Computed binder edits against the DUF192 domain-containing protein from Chloroflexota

Target, DUF192 domain-containing protein (possibly one domain of it): MVRVGSLDFPVETAVKADDRIRGLSGRASLDAGTGMLFIFEKAERLRFWMREMEIPLDMVWISEDCRVVDVSENVPFPDPETSLEDLPRYAPESPAKYVLEINGGEAADLGLGVGDEVEFLNAIAGRFDC

Starting design, a minibinder of 88 residues: GAMDPSAEEFKRLVKEDEEYREQLKALLGRVSLEEIAEVARRNPNISAEELAKRFAEKYGFDEKEADFVRNAVEYYREVGSLEALFKR

Computed backbone of the complex, before any changes:
């Protein structure tokens, strides 16, 4: 469970490198109000793409200080014919250590934004730095 | 979405991620880093993705192995050496 401000999102976690490289690729749907939390070992200018995505996403970029530092809103999934070279890359304005991906448009609909505090709850409480 | 590793992140994965290192060992049983570097050097105008597809066709690579080769070609083009992956 990831709390962002007053909002709680049940999440799958991507901790291993293979899981982070695969992400949500190939998913036909993502249940409303759920997401995937990507967990990195240190804060960086991360580089993400929508490789093999079939749904739009919001990318919520979270700092090592457990705050939302950027949101890439309503990122479109690519035409299946687009080469990897031509895929857009997405990066946060400031270093991030975590990324929460949710359905495209949910951040705006729920009022989630830059500056919101982040807590890791339940199964991930005390296991990482939030 | 998903992570697209930079050259710096690729180097870190090769050095420090145990599962990634095991995948690399299996790959290197069929292709050498020297061959990958030579093909990248001789074909500067062909995309890393296309070169990786050619390697995958030649050696029967799966999607993960082809993606490793794509990242290796990109690393070589940015850094100028695949041997640099193993420097401290």
């Amino acid at each position: 469970m990831v709390r962002v401000g007053s909002l709680d999102f049940p999440v799958e976690t991507a901790v291993k490198a293979d899981d982070r490289i695969r992400g949500l690729s190939g998913r036909a749907s993502l249940d409303a109000g759920t997401g995937m939390l990507f967990i990195f070992e240190k804060a960086e200018r991360l580089r993400f793409w929508m490789r093999e995505m079939e749904i739009p996403l919001d990318m919520v970029w979270i700092s090592e200080d457990c705050r939302v530092v950027d949101v890439s809103e309503n990122v479109p999934f690519p035409d299946p014919e687009t080469s990897l070279e031509d895929l857009p890359r997405y990066a946060p304005e400031s270093p991030a250590k975590y990324v929460l991906e949710i359905n495209g448009g949910e951040a705006a609909d729920l009022g989630l934004g830059v500056g919101d505090e982040v807590e890791f709850l339940n199964a991930i409480a005390g296991r990482f730095d939030c | 979405g998903a992570m697209d590793p930079s050259a710096e992140e690729f180097k870190r994965l090769v050095k420090e991620d145990e599962e990634y290192r095991e995948q690399l060992k299996a790959l290197l049983g069929r292709v050498s880093l020297e061959e990958i570097a030579e093909v990248a050097r001789r074909n500067p105008n062909i995309s890393a993705e296309e070169l990786a597809k050619r390697f995958a066709e030649k050696y029967g690579f799966d999607e993960k192995e082809a993606d490793f080769v794509r990242n290796a070609v990109e690393y070589y083009r940015e850094v100028g050496s695949l041997e640099a992956l193993f420097k401290r």

Every structure and every outcome described here is computed; nothing has been measured at the bench.

The first round makes one edit, S6T, in the binder's N-terminal loop. S6 makes only marginal contact with the target's R47. The binder with S6T is predicted to be a stronger hit than the starting design, so T6 is carried forward. In the new model T6 packs against R47. The likely reason is size: threonine has one more methyl group than serine to lay against the long arginine side chain.

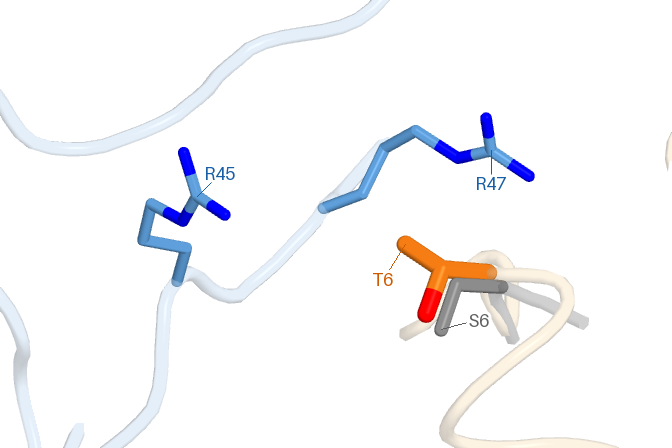
Close-up of S6T, with the old side chain in gray, the new one in orange and the target's R45 and R47 in blue. In every panel, a dashed line is a polar contact in that particular model; the text goes by what most predictions agree on, which may be fewer bonds.

The second round combines R12E, in helix 1, with D67N, in helix 5. R12 forms a salt bridge with the target's E44, although the target's K42, also positive, lies close by. D67 forms a salt bridge with the target's R51. The predicted effect on affinity of R12E and D67N together is strongly detrimental, and the working design stays as it was. The model gives no trustworthy placement for the new side chains. A plausible reading is that E12 would repel E44 while N67 lacks the charge to pair with R51, but the two effects are not separated.

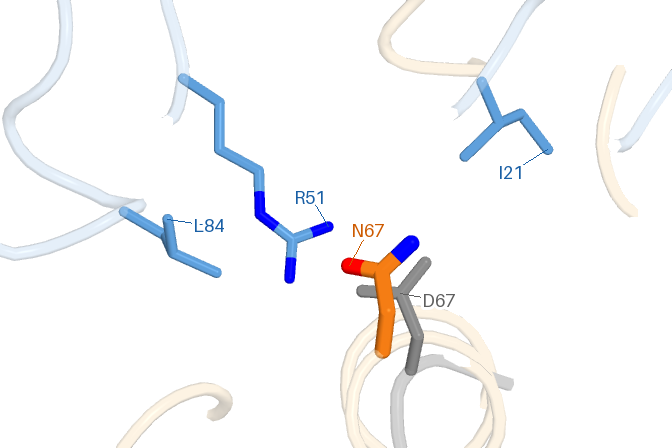
Close-up of D67N, with the target's I21, R51 and L84.

The third round makes four edits: D4M and P5R in the N-terminal loop, R12A in helix 1 and E49K in helix 4. D4 forms salt bridges with the target's R47 and R89, packs on R47 and W49, and hydrogen-bonds to R47 through its backbone. The backbone of P5 also hydrogen-bonds to R47. R12 pairs with E44, and E49 packs on L84 and hydrogen-bonds to its backbone. The variant with all four edits is predicted to engage the target far less strongly than the working design, and none is kept. The new contacts cannot be read with confidence. The set removes two charges that pair with the target and adds positive charge near its arginines, which probably contributes, though no single edit can be blamed.

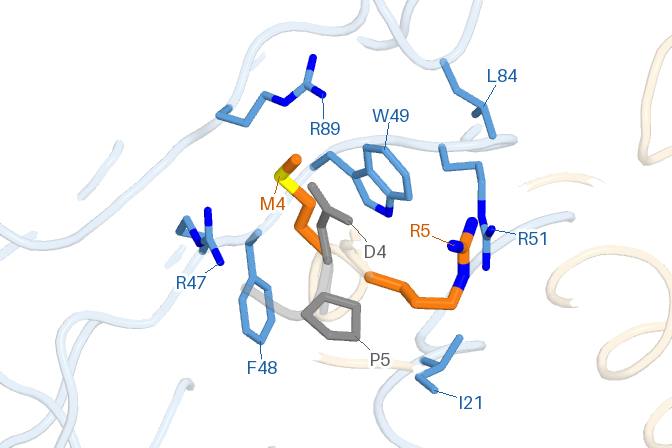
Close-up of D4M and P5R, with the target's I21, R47, F48, W49, R51, L84 and R89.

The fourth round is E74N, in helix 5, where E74 only grazes the target's R89. Binding was evaluated computationally for E74N, which is predicted neither to help nor to hurt, so E74 stays. N74 has no lasting contact with the target. Elsewhere in the model P5 now packs on I21, and E63 comes near the target's like-charged E52. The small change probably reflects how little E74 was contributing.

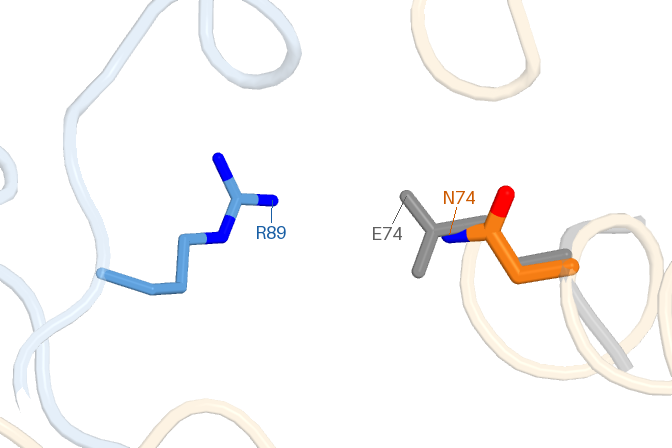
Close-up of E74N, with the target's R89.

The fifth round is E19T, in helix 2. In the working design E19 sits near the target's D18, a pairing of like charges. The binder with E19T is predicted to be a hit comparable to the working design, and E19 is retained. T19 makes no lasting contact. Any relief from removing the repulsion is apparently too small to show.

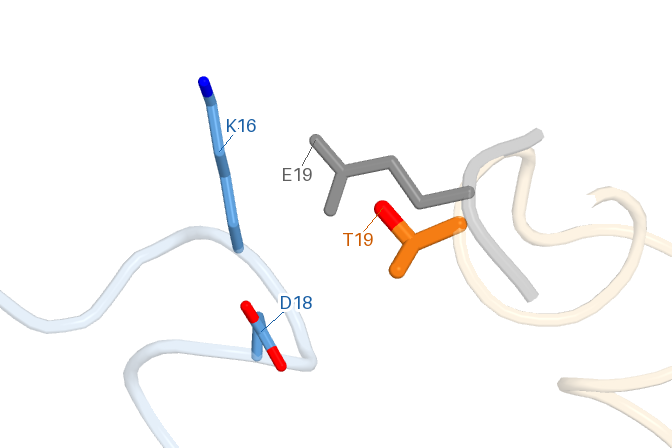
Close-up of E19T, with the target's K16 and D18.

The sixth round pairs M3F, in the N-terminal loop, with E9Q, in helix 1. M3 packs on the target's R20, F40 and F48 and shares a backbone-to-backbone hydrogen bond with R20. E9 lies near E44, negative against negative. The expected effect of M3F and E9Q on affinity is beneficial, and both enter the working design. F3 keeps all of M3's contacts, while Q9 packs on E44 and hydrogen-bonds to it. P5 gains packing on I21 as Y20 loses it. An aromatic ring among F40 and F48, and a neutral side chain beside E44, both make chemical sense, but the gain belongs to the pair.

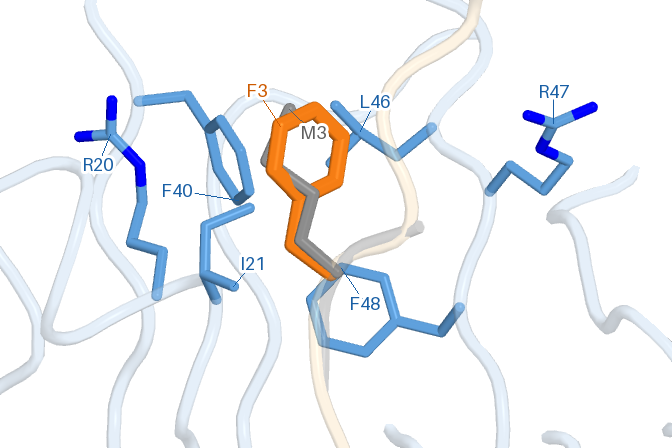
Close-up of M3F, with the target's R20, I21, F40, L46, R47 and F48.

The seventh round is L13I, in helix 1, where L13 lightly touches the target's A17 and R20. The L13I variant is predicted to engage the target more strongly than the working design did, and I13 is carried forward. I13 itself touches only A17, and lightly. Around it, F3 packs on I21, E19 forms a salt bridge with K16 and Y20 packs on D18, while E49 loses its hydrogen bond to the backbone of L84. The edited residue's own contacts do not explain the gain; small shifts in its neighbors may.

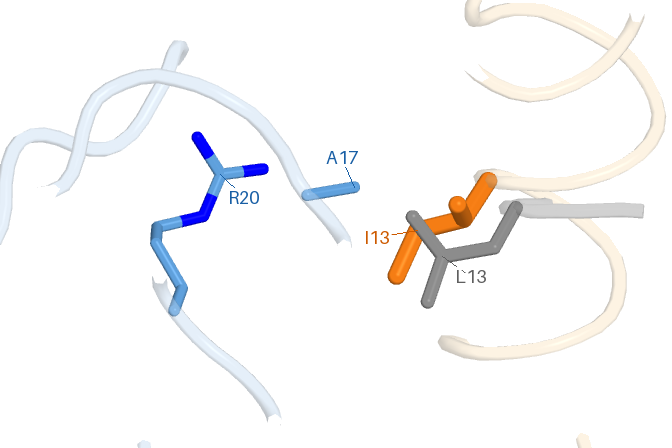
Close-up of L13I, with the target's A17 and R20.

The eighth round makes four edits: R12I in helix 1, E19P in helix 2, and E63R and D67R in helix 5. R12 pairs with E44, and E19 packs on K16 and pairs with it. E63 pairs with the target's R22, packs on it and hydrogen-bonds to it through its backbone. D67 packs on I21 and forms salt bridges with R22 and R51. Binding was evaluated computationally for the four edits together, which are predicted to hurt it badly, and the working design is unchanged. I12, P19 and R63 hold no lasting contacts. R67 pairs with D18 but now packs against R22 and R51, both positive like itself. Lost and reversed charges are the likely cause, without singling out one edit.

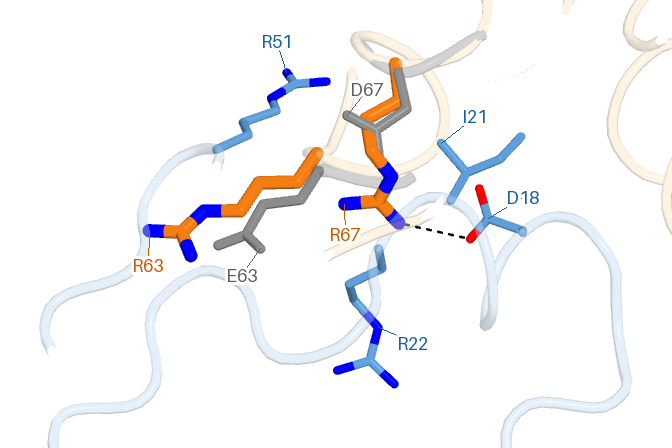
Close-up of D67R and E63R, with the target's D18, I21, R22 and R51.

The ninth round combines D4M with E19K. D4 holds its salt bridges with R47 and R89, its backbone hydrogen bonds to R47 and its packing on R47 and W49; E19 packs on K16 and pairs with it. The binder with D4M and E19K is predicted to be a weaker hit than the working design, so both acids stay. M4 keeps the backbone bonds and packs on R47, W49 and R89, but cannot form a salt bridge. K19 makes no lasting contact, and E49 gains a salt bridge with R51. The likely cost is the loss of negative charge facing positive residues, though the share of each edit is unknown.

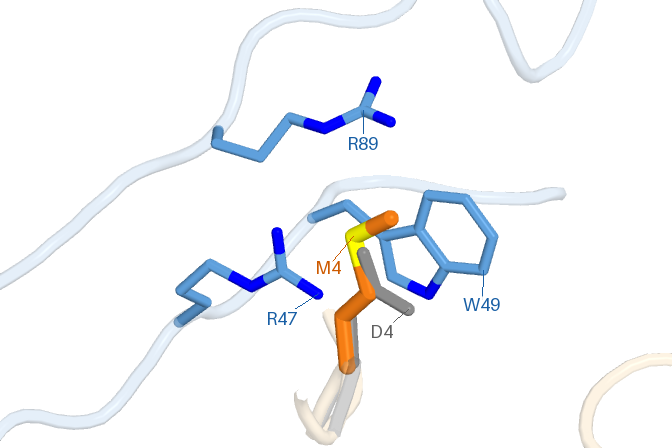
Close-up of D4M, with the target's R47, W49 and R89.

The tenth round is K64Y, in helix 5. K64 packs on the target's D18 and forms salt bridges with D18 and D19. The predicted effect of K64Y on affinity is strongly detrimental, and K64 is kept. Y64 turns to R22 instead, packing on it and hydrogen-bonding to it. D17 and I13 gain contacts with A17, but F3 and P5 lose their packing on I21. Tyrosine is neutral and cannot replace the lysine's attraction to two acids, which probably accounts for much of the loss.

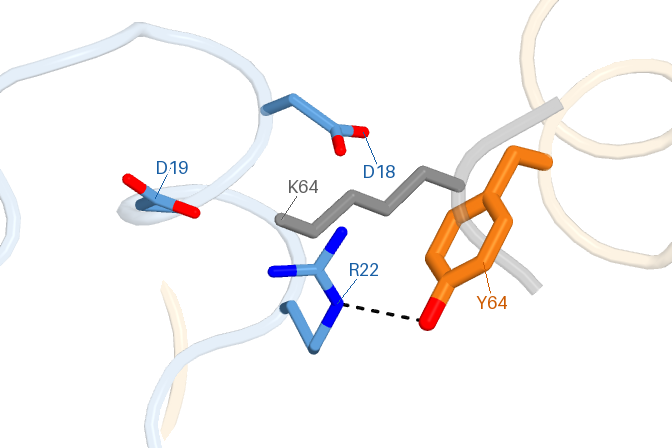
Close-up of K64Y, with the target's D18, D19 and R22.

The eleventh round makes four edits: Q23E in helix 2, F68M and N71Q in helix 5, and L82F in a loop near the C-terminus. Q23 hydrogen-bonds to D18, N71 brushes I21, and F68 and L82 have no lasting contact with the target. The variant with all four edits is predicted to engage the target more strongly than the working design did, and all four are carried forward. E23 now sits near like-charged D18, and the other three positions touch the target no more than before. Elsewhere, D17 hydrogen-bonds to the backbone of A17 and packs on it, as does I13 by packing alone, while F3 loses I21 and E19 its packing on K16. The contacts at the edited positions do not explain the gain, and no one edit can claim it.

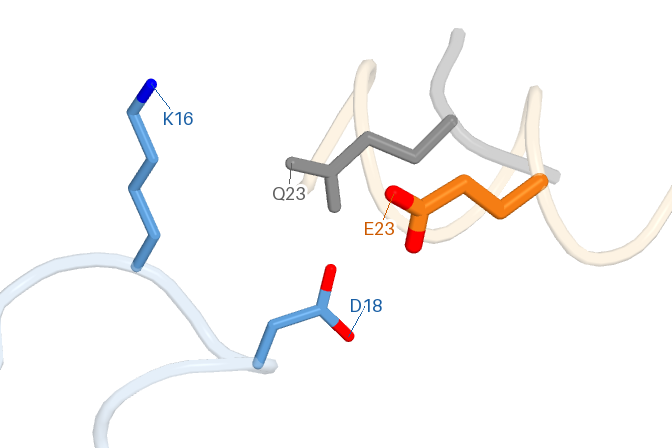
Close-up of Q23E, with the target's K16 and D18.

The twelfth round is D17N, in the loop between helices 1 and 2. The side chain of D17 hydrogen-bonds to the backbone of the target's A17 and packs on that residue. Binding was evaluated computationally for D17N, which is predicted to hurt it, and D17 stays. N17 only skims A17, and Y20 loses its packing there too. Asparagine is similar in size but uncharged, so the missing negative charge is a plausible cause of the weaker hold.

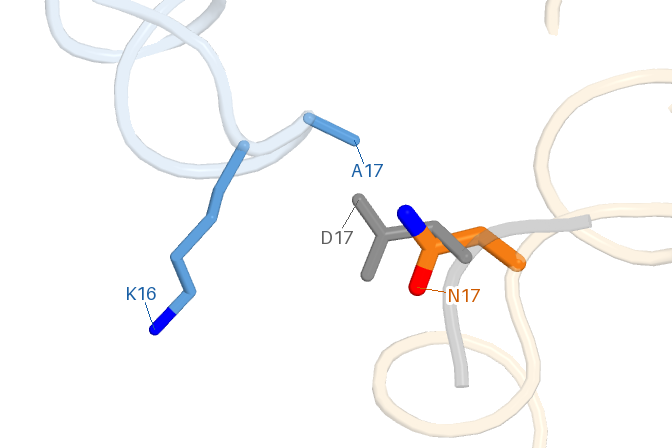
Close-up of D17N, with the target's K16 and A17.

The thirteenth round is P5E, in the N-terminal loop. P5 packs on I21, and its backbone hydrogen-bonds to R47. The binder with P5E is predicted to be a far weaker hit than the working design, and P5 remains. The model offers no dependable pose for E5. A charged side chain is poorly suited to packing on isoleucine, which may explain part of the loss.

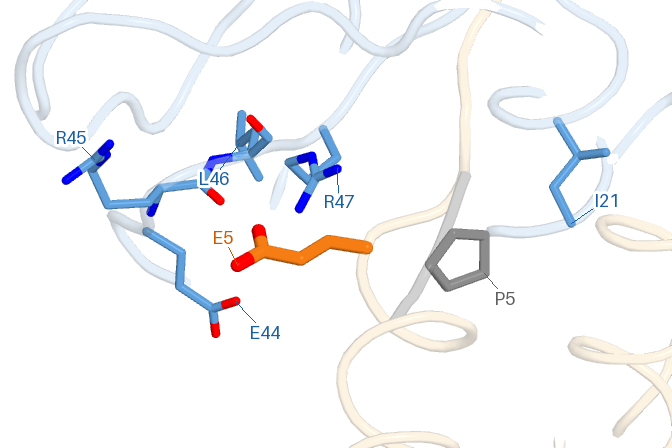
Close-up of P5E, with the target's I21, E44, R45, L46 and R47.

The fourteenth round is A2G, in the same loop, where A2 shares a backbone-to-backbone hydrogen bond with W49. No real effect of A2G on affinity is expected, and A2 is retained. G2 keeps the same bond. Since that contact does not depend on the side chain, losing a methyl group probably matters little.

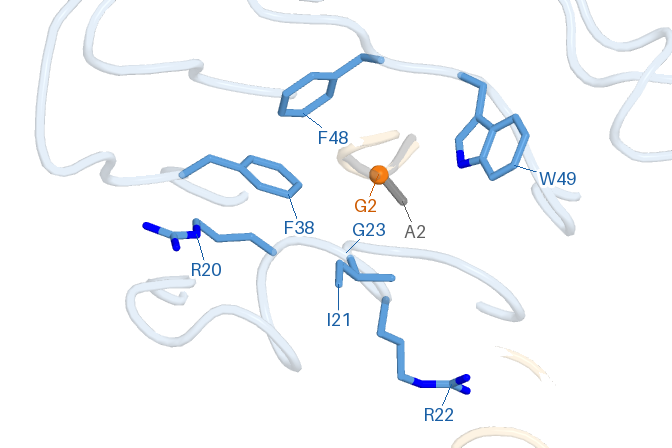
Close-up of A2G, with the target's R20, I21, R22, G23, F38, F48 and W49.

The fifteenth round is F3Y. F3 packs on R20, F40 and F48 and shares a backbone-to-backbone hydrogen bond with R20. The F3Y variant is predicted to engage the target as strongly as the working design did, and F3 stays. Y3 reproduces every one of these contacts. Both side chains are aromatic, and the added hydroxyl appears to be tolerated without bringing a new contact.

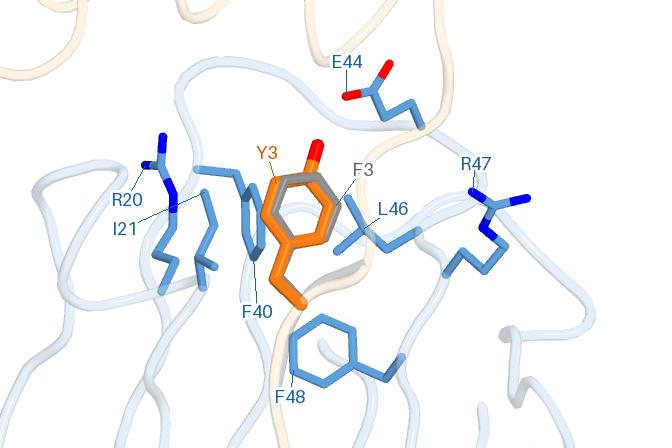
Close-up of F3Y, with the target's R20, I21, F40, E44, L46, R47 and F48.

The sixteenth round is D4E. D4 forms salt bridges with R47 and R89, packs on R47 and W49, and holds R47 through its backbone. Binding was evaluated computationally for D4E, which is predicted neither to help nor to hurt, and D4 is kept. E4 makes the same contacts. The shared negative charge probably matters more here than the difference in length.

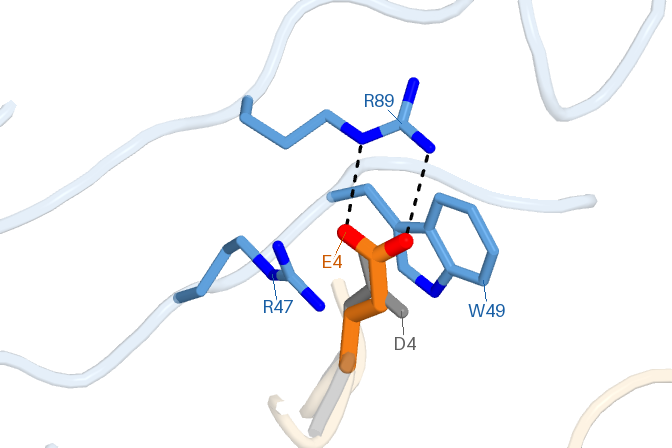
Close-up of D4E, with the target's R47, W49 and R89.

The best design overall is therefore the one reached in the eleventh round, predicted to be far better than the start. It carries S6T, M3F, E9Q, L13I, Q23E, F68M, N71Q and L82F: GAFDPTAEQFKRIVKEDEEYREELKALLGRVSLEEIAEVARRNPNISAEELAKRFAEKYGFDEKEADMVRQAVEYYREVGSFEALFKR

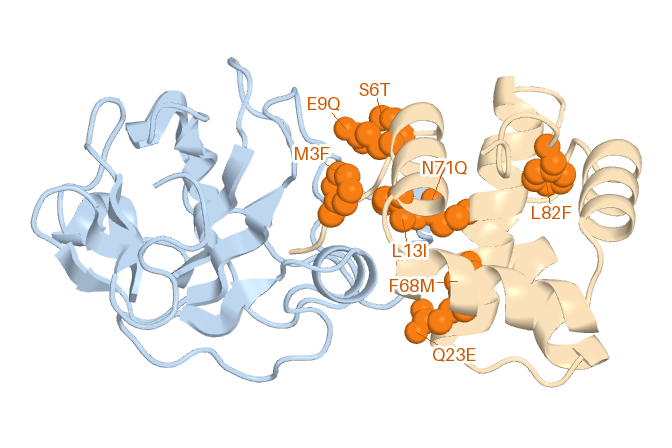
The whole final complex, with the target in pale blue, the binder in pale orange and the side chains that differ from the start as orange spheres.

The predictions favor a binder that matches this target's charges and fills its nonpolar patches. Position 4 wants an acid facing R47 and R89: aspartate and glutamate do equally well, while methionine appears only in losing combinations. Position 64 wants a positive charge facing D18, since tyrosine alone is costly. Position 17 favors aspartate over asparagine beside A17. Arginine at 12, facing E44, and aspartate at 67, facing R51, also look worth keeping, though their replacements were only tried alongside other edits.

Position 3 suits a large aromatic side chain against F40 and F48, with phenylalanine and tyrosine interchangeable. Its advantage over methionine came together with glutamine at 9, which removes a like charge near E44. Position 5 favors compact, nonpolar proline against I21; glutamate alone is very costly there, and arginine fared badly in company. Threonine at 6 and isoleucine at 13 each help on their own. Positions 2 and 74 tolerate the changes tried, as does 19 with threonine, although lysine and proline at 19 appear only in losing groups. The main things to avoid are reversing or removing a charge that pairs with the target, and placing a charged side chain at position 5.